Side-chain replacements in a nanobody against a DUF982 protein

The target is a small DUF982 domain-containing protein from Alphaproteobacteria. The site considered here spans a helical face, a neighboring strand and loops that include the end of the chain.

Target sequence: MTSNVTEADDSVWSSPVRVRVGYGFPETIHGPKEALEYLNWRWPVREGTYYLKALKECAACLQRKLPLERVRETFILASIEAKMLN

Starting nanobody sequence: QVQLQESGGGLVQAGGSLRLSCTTSGFTFSISMVSWFRQAPGEEREFVGAISWRRDITYYADSVKGRFTISRDNAKNTFYLQMNSLKTEDTAVYYCAAITNRPRIDENPLYWGQGTQVTVSS

Structure prediction before any mutation:
Amino acid sequence: MTSNVTEADDSVWSSPVRVRVGYGFPETIHGPKEALEYLNWRWPVREGTYYLKALKECAACLQRKLPLERVRETFILASIEAKMLN
Amino acid sequence: QVQLQESGGGLVQAGGSLRLSCTTSGFTFSISMVSWFRQAPGEEREFVGAISWRRDITYYADSVKGRFTISRDNAKNTFYLQMNSLKTEDTAVYYCAAITNRPRIDENPLYWGQGTQVTVSS
């Protein structure tokens, strides 16, 4: 997809989400672009209802098809599902 | 900063109903979602459902969808888990949790209650 969604990519949530994978330090995710990168490359298990929903919704949010705060809620649920919300 | 207290647990027969309550206090303006979890002995904690604080949208795990309903009473800073058609596999300690939108780098965004036991007998 050729797109100029970089400007939407700079959108941030009103409150970041803190996550931790395994034994690492907590990391702060500020919006759907960072969340999508984390879901694609750092997620411990690539399955689960909220994991799949978060992938879809973060991508849709970057195309301005979903509200930022709805997507934040879904990402939080995915993080809980994966035991990363600490 | 946010305190939660569950109540309403107890013993109920399979097929019965029970309503749990979770009362929130402290910095409740910072809450973005309130959720229910459960944990049976020897098992991992399981997501049950959640409600968006301002959008009145509910989310449910597949195992409880159609049987459990989350609602809230803003005047009492309380939210509810109505559990219908209970099964023995619903036996667990039920926890409510608040997910906050306070953007402090060193603050845990998730606050837990102490839990309330639900036992479903056949």
């Amino acid at each position: 997809m050729t797109s100029n969604v970089t400007e939407a990519d700079d959108s941030v949530w009103s409150s970041p989400v803190r996550v931790r994978v395994g034994y690492g330090f907590p990391e702060t995710i500020h919006g759907p672009k960072e969340a999508l990168e984390y879901l694609n490359w750092r997620w411990p298990v690539r399955e689960g209802t909220y994991y799949l929903k978060a992938l879809k919704e973060c991508a849709a949010c970057l195309q301005r098809k979903l509200p930022l705060e709805r997507v934040r809620e879904t990402f939080i649920l995915a993080s809980i599902e994966a035991k990363m919300l600490n | 900063q946010v305190q939660l207290q569950e109540s309403g647990g107890g013993l109920v027969q399979a097929g019965g109903s029970l309503r749990l309550s979770c009362t929130t206090s402290g910095f409740t303006f910072s809450i973005s979602m309130v959720s229910w979890f459960r944990q049976a002995p020897g098992e991992e904690r399981e997501f049950v459902g959640a409600i968006s604080w301002r959008r009145d949208i509910t989310y449910y795990a597949d195992s409880v969808k159609g049987r459990f309903t989350i609602s809230r009473d803003n005047a009492k800073n309380t939210f509810y888990l109505q559990m219908n058609s209970l099964k023995t596999e619903d036996t667990a300690v039920y926890y409510c949790a608040a997910i906050t939108n306070r953007p402090r780098i060193d603050e845990n965004p998730l606050y837990w209650g102490q839990g309330t036991q639900v036992t479903v007998s056949s």

Every structure here is a computed model, and every binding outcome is a prediction rather than a measurement. Residues are numbered sequentially along each chain, not by an antibody scheme. Replacements are always in the binder, and each variant is built on and compared with the reference, the best design so far.

The first variant makes P103A, D106N and N108L in the CDR3 loop and is predicted to bind more tightly. The start has no reliable placement on the target, but now Asn106 lies against target Phe25, and Leu108 against target Val19, Arg20, Pro26, Leu85 and Asn86. Ala103 only grazes the target. No single replacement can take the credit, and all three enter the reference.

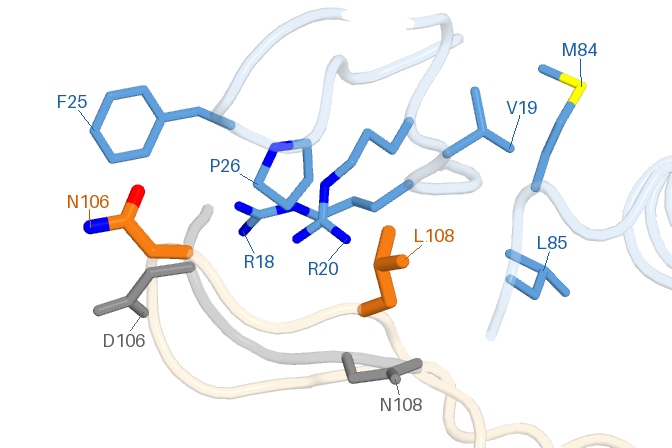
N108L and D106N near target Arg20, Phe25 and Leu85, with the old binder overlaid on the new pose, old side chains gray, new ones orange and target residues blue. Here and below, any dashes link polar atoms that lie close in one sampled model; the text follows the consensus of the predictions, so the two can differ.

Adding I57S and N101F is computed to be favorable. Position 57 makes no lasting contact before or after. Phe101 keeps the contact with target Ser15 and trades a hydrogen bond to target Arg72 for packing against it, while binder Ser32 gains a hydrogen bond to that arginine. The ring's broader surface plausibly helps, and both replacements are kept.

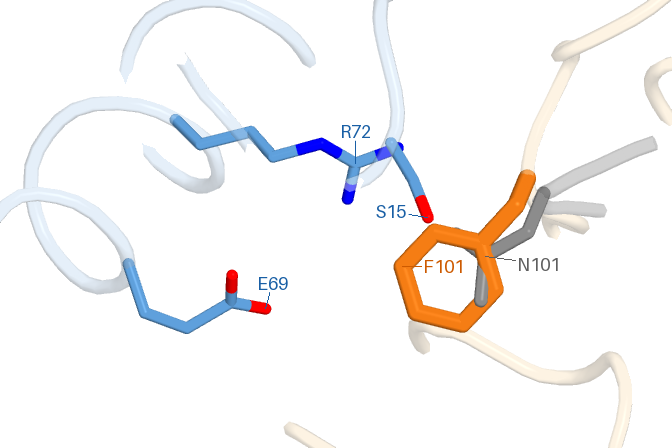
N101F beside target Ser15, Glu69 and Arg72.

With L108N and P109A, the design ranks better. Leu108 only brushes target Asn86 in the reference, whereas the restored asparagine hydrogen-bonds to the backbone of target Arg18 and Asn86 and rests against Leu85. Ala109 gives up proline's contact with that leucine. An amide seems to suit these backbone groups, though removing proline may also let the loop settle. This variant becomes the reference.

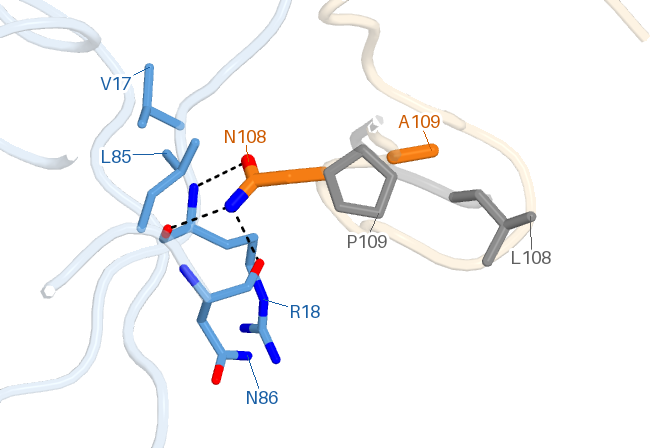
L108N and P109A near target Arg18, Leu85 and Asn86, with the old binder overlaid on the new pose.

The combination I99V, N106Q and N108L is predicted to be very harmful and is set aside. The model finds no convincing complex. In the reference, Ile99 touches target Ile76 and Asn106 hydrogen-bonds to target Thr28, so changing their lengths may spoil the fit, and leucine cannot supply the side-chain hydrogen bonds of Asn108.

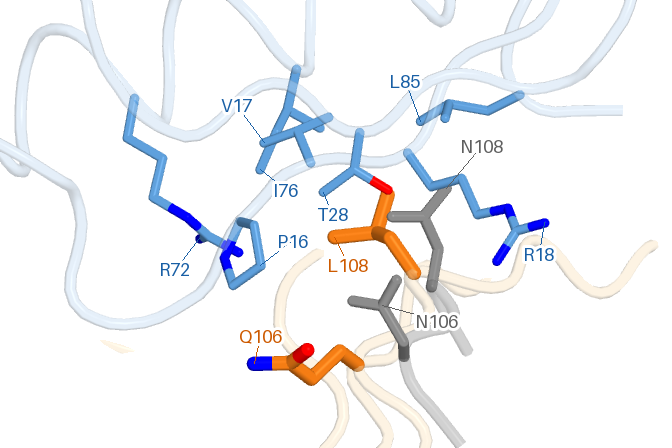
N108L and N106Q with target Arg18, Thr28 and Leu85.

A variant carrying I99F, F101S and N106T is far less likely to bind, by the model, and has no dependable pose. Serine removes the ring that covers target Ser15, Pro16 and Arg18, while Phe99 might crowd target Ile76. The reference stays.

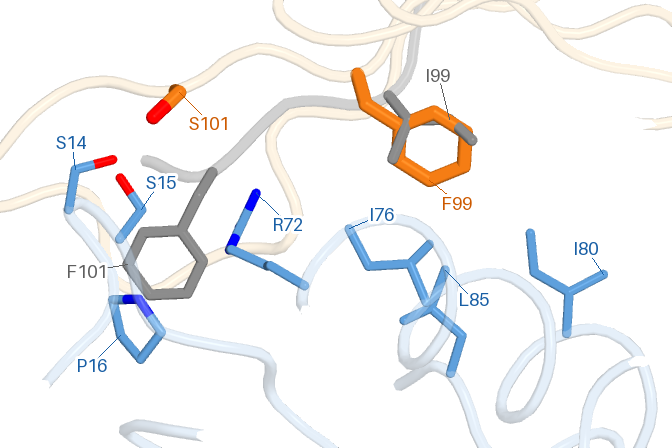
F101S and I99F near target Ser15, Pro16 and Ile76, with the variant overlaid on the earlier pose.

Pairing R55S with N108L ranks far worse, leaving the binder's placement uncertain. The pair removes both Arg55's salt bridge to target Glu73 and the amide at 108, and the two costs cannot be separated here.

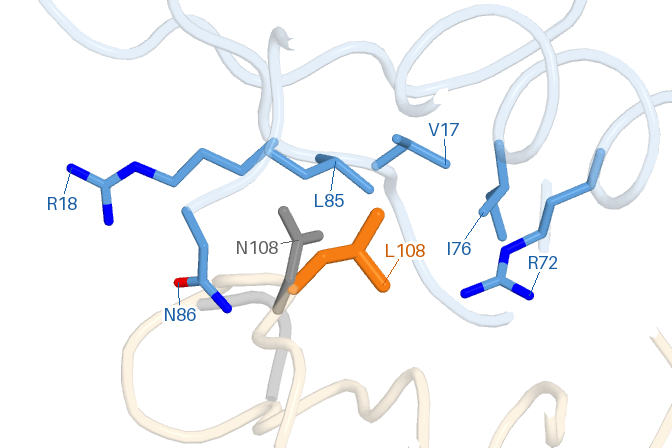
N108L among target Arg18, Leu85 and Asn86.

N108D with L110Y is computed to be strongly unfavorable. Tyr110 meets target Leu85 as leucine does, but Asp108 holds no steady contact. Aspartate is about the size of asparagine, yet it is charged and its side chain cannot donate a hydrogen bond, which suggests that shape alone is not enough here.

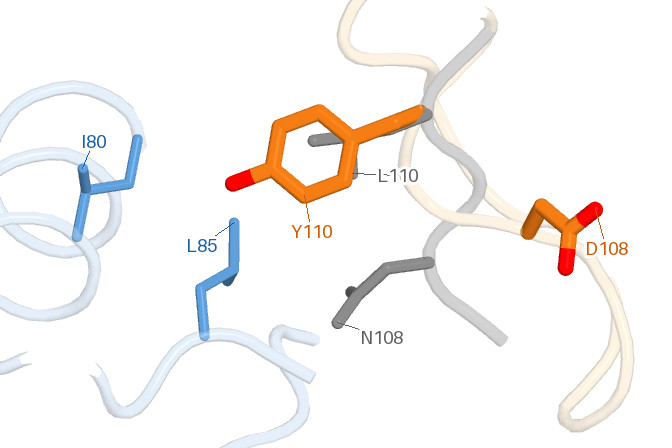
N108D and L110Y near target Ile80 and Leu85, with the old binder overlaid on the new pose.

With M33Y and R55K, the nanobody is predicted to bind much more weakly. Lys55 preserves the salt bridge to target Glu73. Met33 fits against target Glu73, Ile76 and Leu77, and tyrosine adds a hydrogen bond to the glutamate and reaches Ile80. However, the binder shifts, losing its hydrogen bond to target Arg72 and its salt bridge to target Lys83. The ring may be too bulky for the original fit.

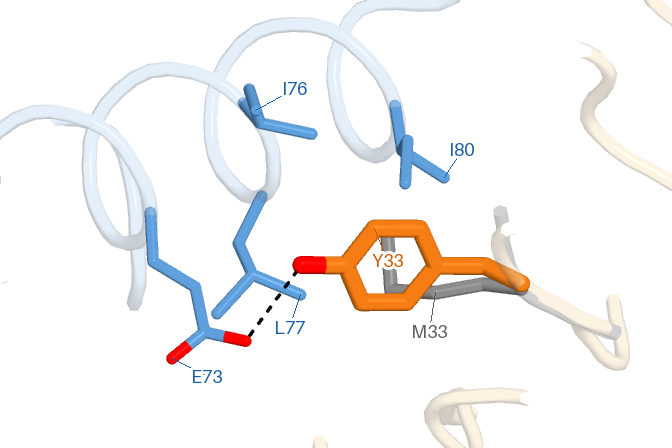
M33Y against target Glu73, Ile76, Leu77 and Ile80, with the old binder overlaid on the new pose.

Combining F101Y and N108L ranks far worse. Tyr101 stays on target Ser15 and Pro16 but leaves Arg18. Leu108 finds hydrophobic partners in target Val17, Ile76 and Leu85, while the hydrogen bonds from binder positions 106 and 108 to target Arg18 disappear. The new packing apparently cannot make up for that hold on the strand.

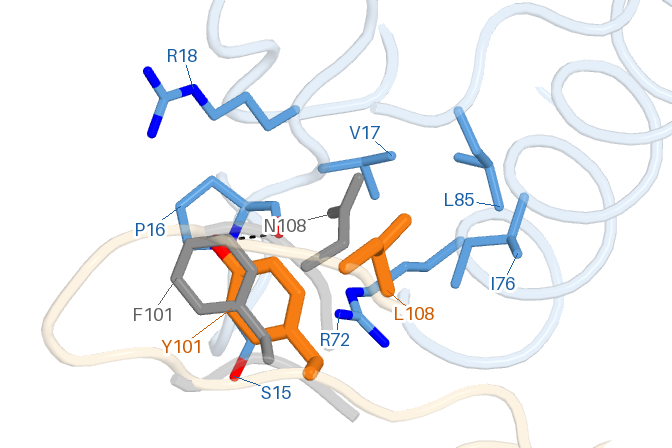
N108L and F101Y with target Pro16, Val17, Arg18 and Ile76.

Y59F together with I99V is predicted to be harmful. Phe59 still lies against target Tyr50 and Leu77 but lacks the hydroxyl that bonds to Glu73, and the shorter Val99 scarcely reaches target Ile76. Either small deletion could account for the decline.

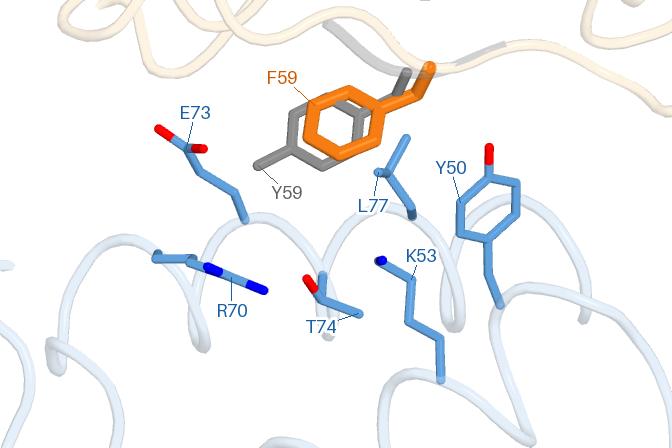
Y59F beside target Tyr50, Glu73 and Leu77.

The replacements M33F, N106Y and L110V make binding much less likely, by the model. Phe33 loses target Leu77, and Val110 only skims target Leu85. Tyr106 leans on target Pro16 instead of hydrogen-bonding to Arg18 and Thr28. Both the helix and strand contacts appear to suffer.

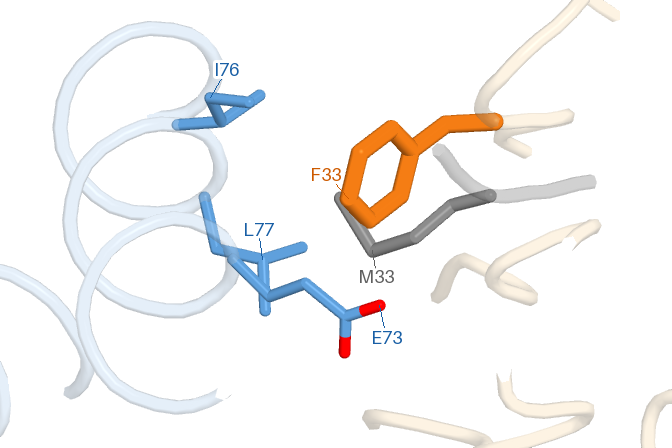
M33F against target Glu73, Ile76 and Leu77.

A variant with R55L and L110F ranks worse. Leu55 still touches target Arg70 and removes a close pairing of positive charges, but forfeits the salt bridge to target Glu73. Phe110 remains on target Leu85. Packing against target Ile76, Leu77 and Asn86 is lost elsewhere, hinting at a looser fit.

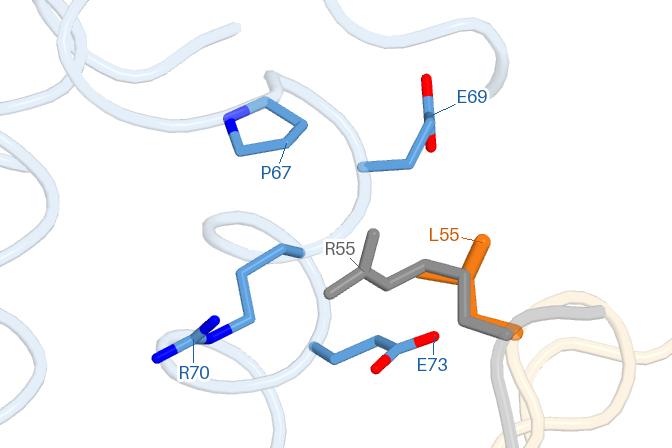
R55L near target Glu69, Arg70 and Glu73.

Introducing Y59F, F101H and N106R is computed to be highly unfavorable, and no trustworthy pose emerges. Possible causes include the missing hydroxyl at 59, a more polar ring at 101 and a new positive charge near target Arg18.

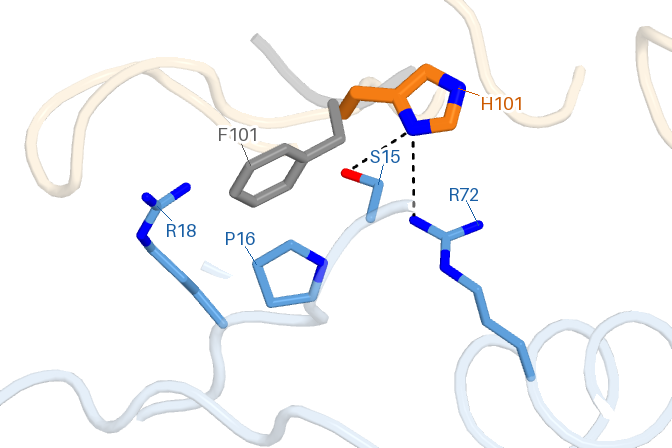
F101H with target Ser15, Pro16, Arg18 and Arg72.

With S32R, Y59L and N108L, binding is predicted to be far weaker, and the model cannot settle on a complex. Arginine puts a long, positive side chain where Ser32 bonds to target Arg72, which could repel it. Both leucines also remove hydrogen-bonding groups that the reference uses.

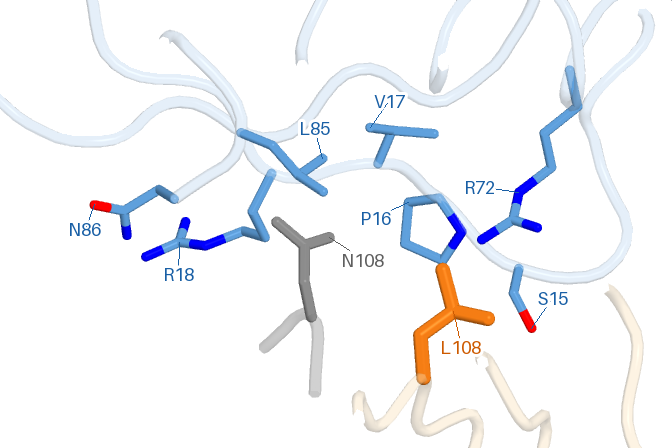
N108L near target Arg18, Leu85 and Asn86, with the variant overlaid on the earlier pose.

Y59N plus N108R ranks far worse, also without a reliable placement. Asparagine is probably too small to span target Tyr50 and Leu77 as Tyr59 does, and Arg108 may be too long and too positive for the space beside target Arg18.

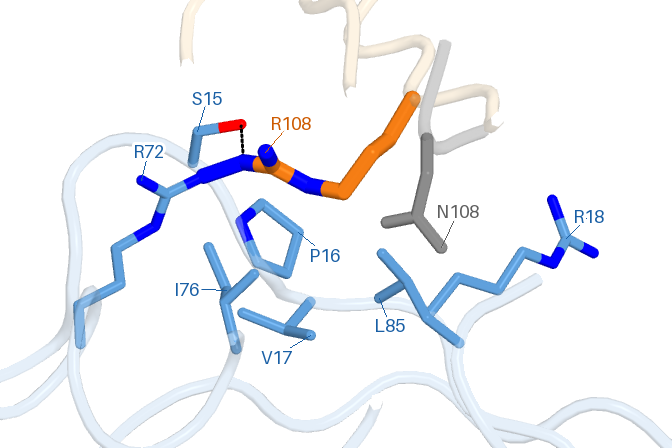
N108R among target Val17, Arg18 and Leu85.

M33L with R54S is predicted to be harmless, ranking about level with the reference. Leu33 covers the same target residues as methionine, Glu73, Ile76 and Leu77, as might be expected of a hydrophobic side chain of similar size. Neither residue at 54 has a steady partner. With no gain, the pair is not adopted.

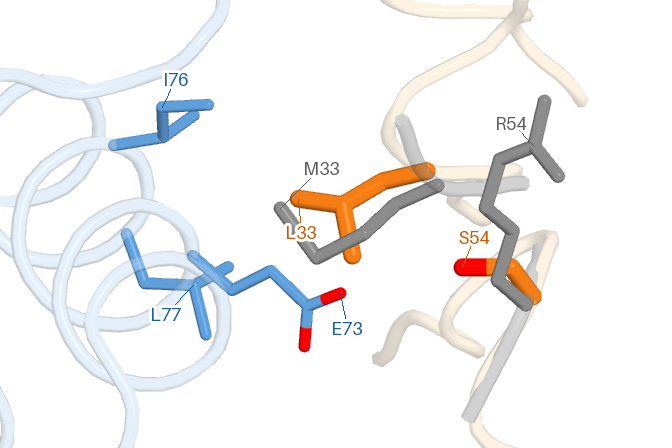
M33L and R54S with target Glu73, Ile76 and Leu77.

The set M33L, R55S and N106G is computed to be roughly neutral, so the reference stands. Leu33 again preserves the helix contacts. Ser55 loses the salt bridge to target Glu73 but also the like charge beside target Arg70, and these may offset each other. Gly106 gives up target Thr28 yet keeps its backbone hydrogen bond to target Arg18, so the side chain at 106 looks dispensable in this setting.

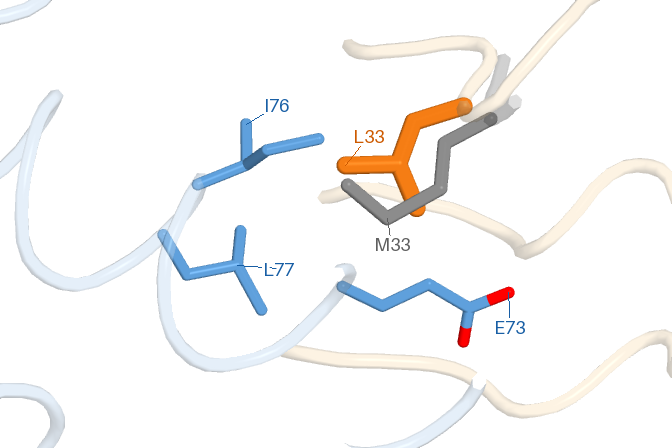
M33L against target Glu73, Ile76 and Leu77.

Making S32N and N106I is predicted to be very harmful. Asn32 still bonds to target Arg72, and Ile106, like glycine, keeps the backbone bond to target Arg18 while losing Thr28. These contacts do not explain so large a drop. Binder Phe101 and Asn108 lose some packing, so the branched isoleucine may disturb the loop.

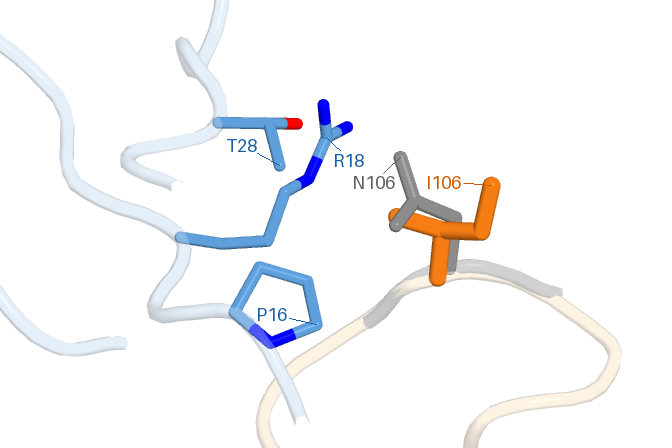
N106I beside target Pro16, Arg18 and Thr28.

R55G with F101Y ranks worse. Gly55 has no lasting contact, binder Ser52 loses its hydrogen bond to target Glu73, and Tyr101 again misses target Arg18. The added hydroxyl may displace the ring, or glycine may loosen CDR2.

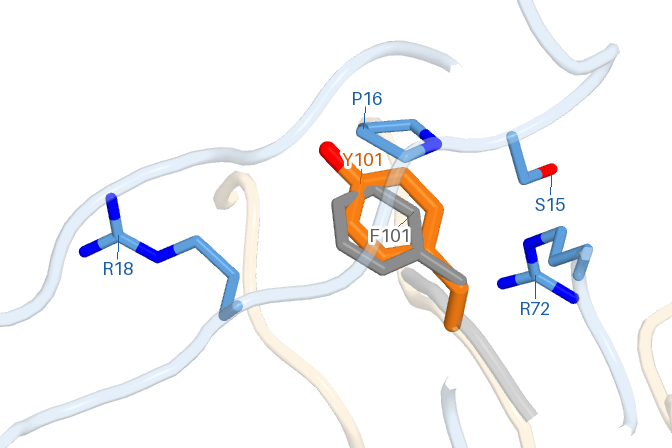
F101Y near target Ser15, Pro16, Arg18 and Arg72.

The best design overall is the third variant, which ranks far better than the start and has a confidently modeled interface. It carries I57S, N101F, P103A, D106N and P109A, with position 108 back at its original asparagine.

Final nanobody sequence: QVQLQESGGGLVQAGGSLRLSCTTSGFTFSISMVSWFRQAPGEEREFVGAISWRRDSTYYADSVKGRFTISRDNAKNTFYLQMNSLKTEDTAVYYCAAITFRARINENALYWGQGTQVTVSS

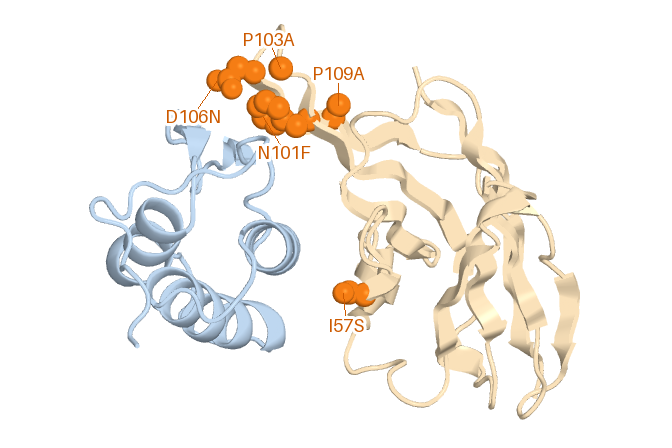
The whole final complex, with the target pale blue, the binder pale orange and side chains that differ from the start as orange spheres.

The predictions favor a binder that holds the target's strand and helical face together. On the strand side, the best-supported choice is asparagine at binder position 108, whose amide bonds to the backbone of target Arg18 and Asn86. Around it, binder Phe101 covers target Ser15, Pro16 and Arg18, binder Glu107 pairs with that arginine, and binder Leu110 rests on target Leu85. Position 106 contributes a backbone hydrogen bond, with asparagine or glycine accommodated.

On the helical face, the models favor methionine or leucine at binder position 33 and isoleucine at 99 against the hydrophobic patch around target Ile76. They also favor a small serine at 32 facing target Arg72, and tyrosine at 59, which both packs and bonds to target Glu73. Binder Phe37, Phe47 and Glu44 add framework contacts that these variants leave untested, while positions 54, 55 and 57 can accept serine.

Because the replacements come in groups, the cautions are inferences. The predictions argue against aromatic rings at 33, large or branched side chains at 106, more polar substitutes for Phe101 and, most consistently, giving up the amide at 108 in the final loop.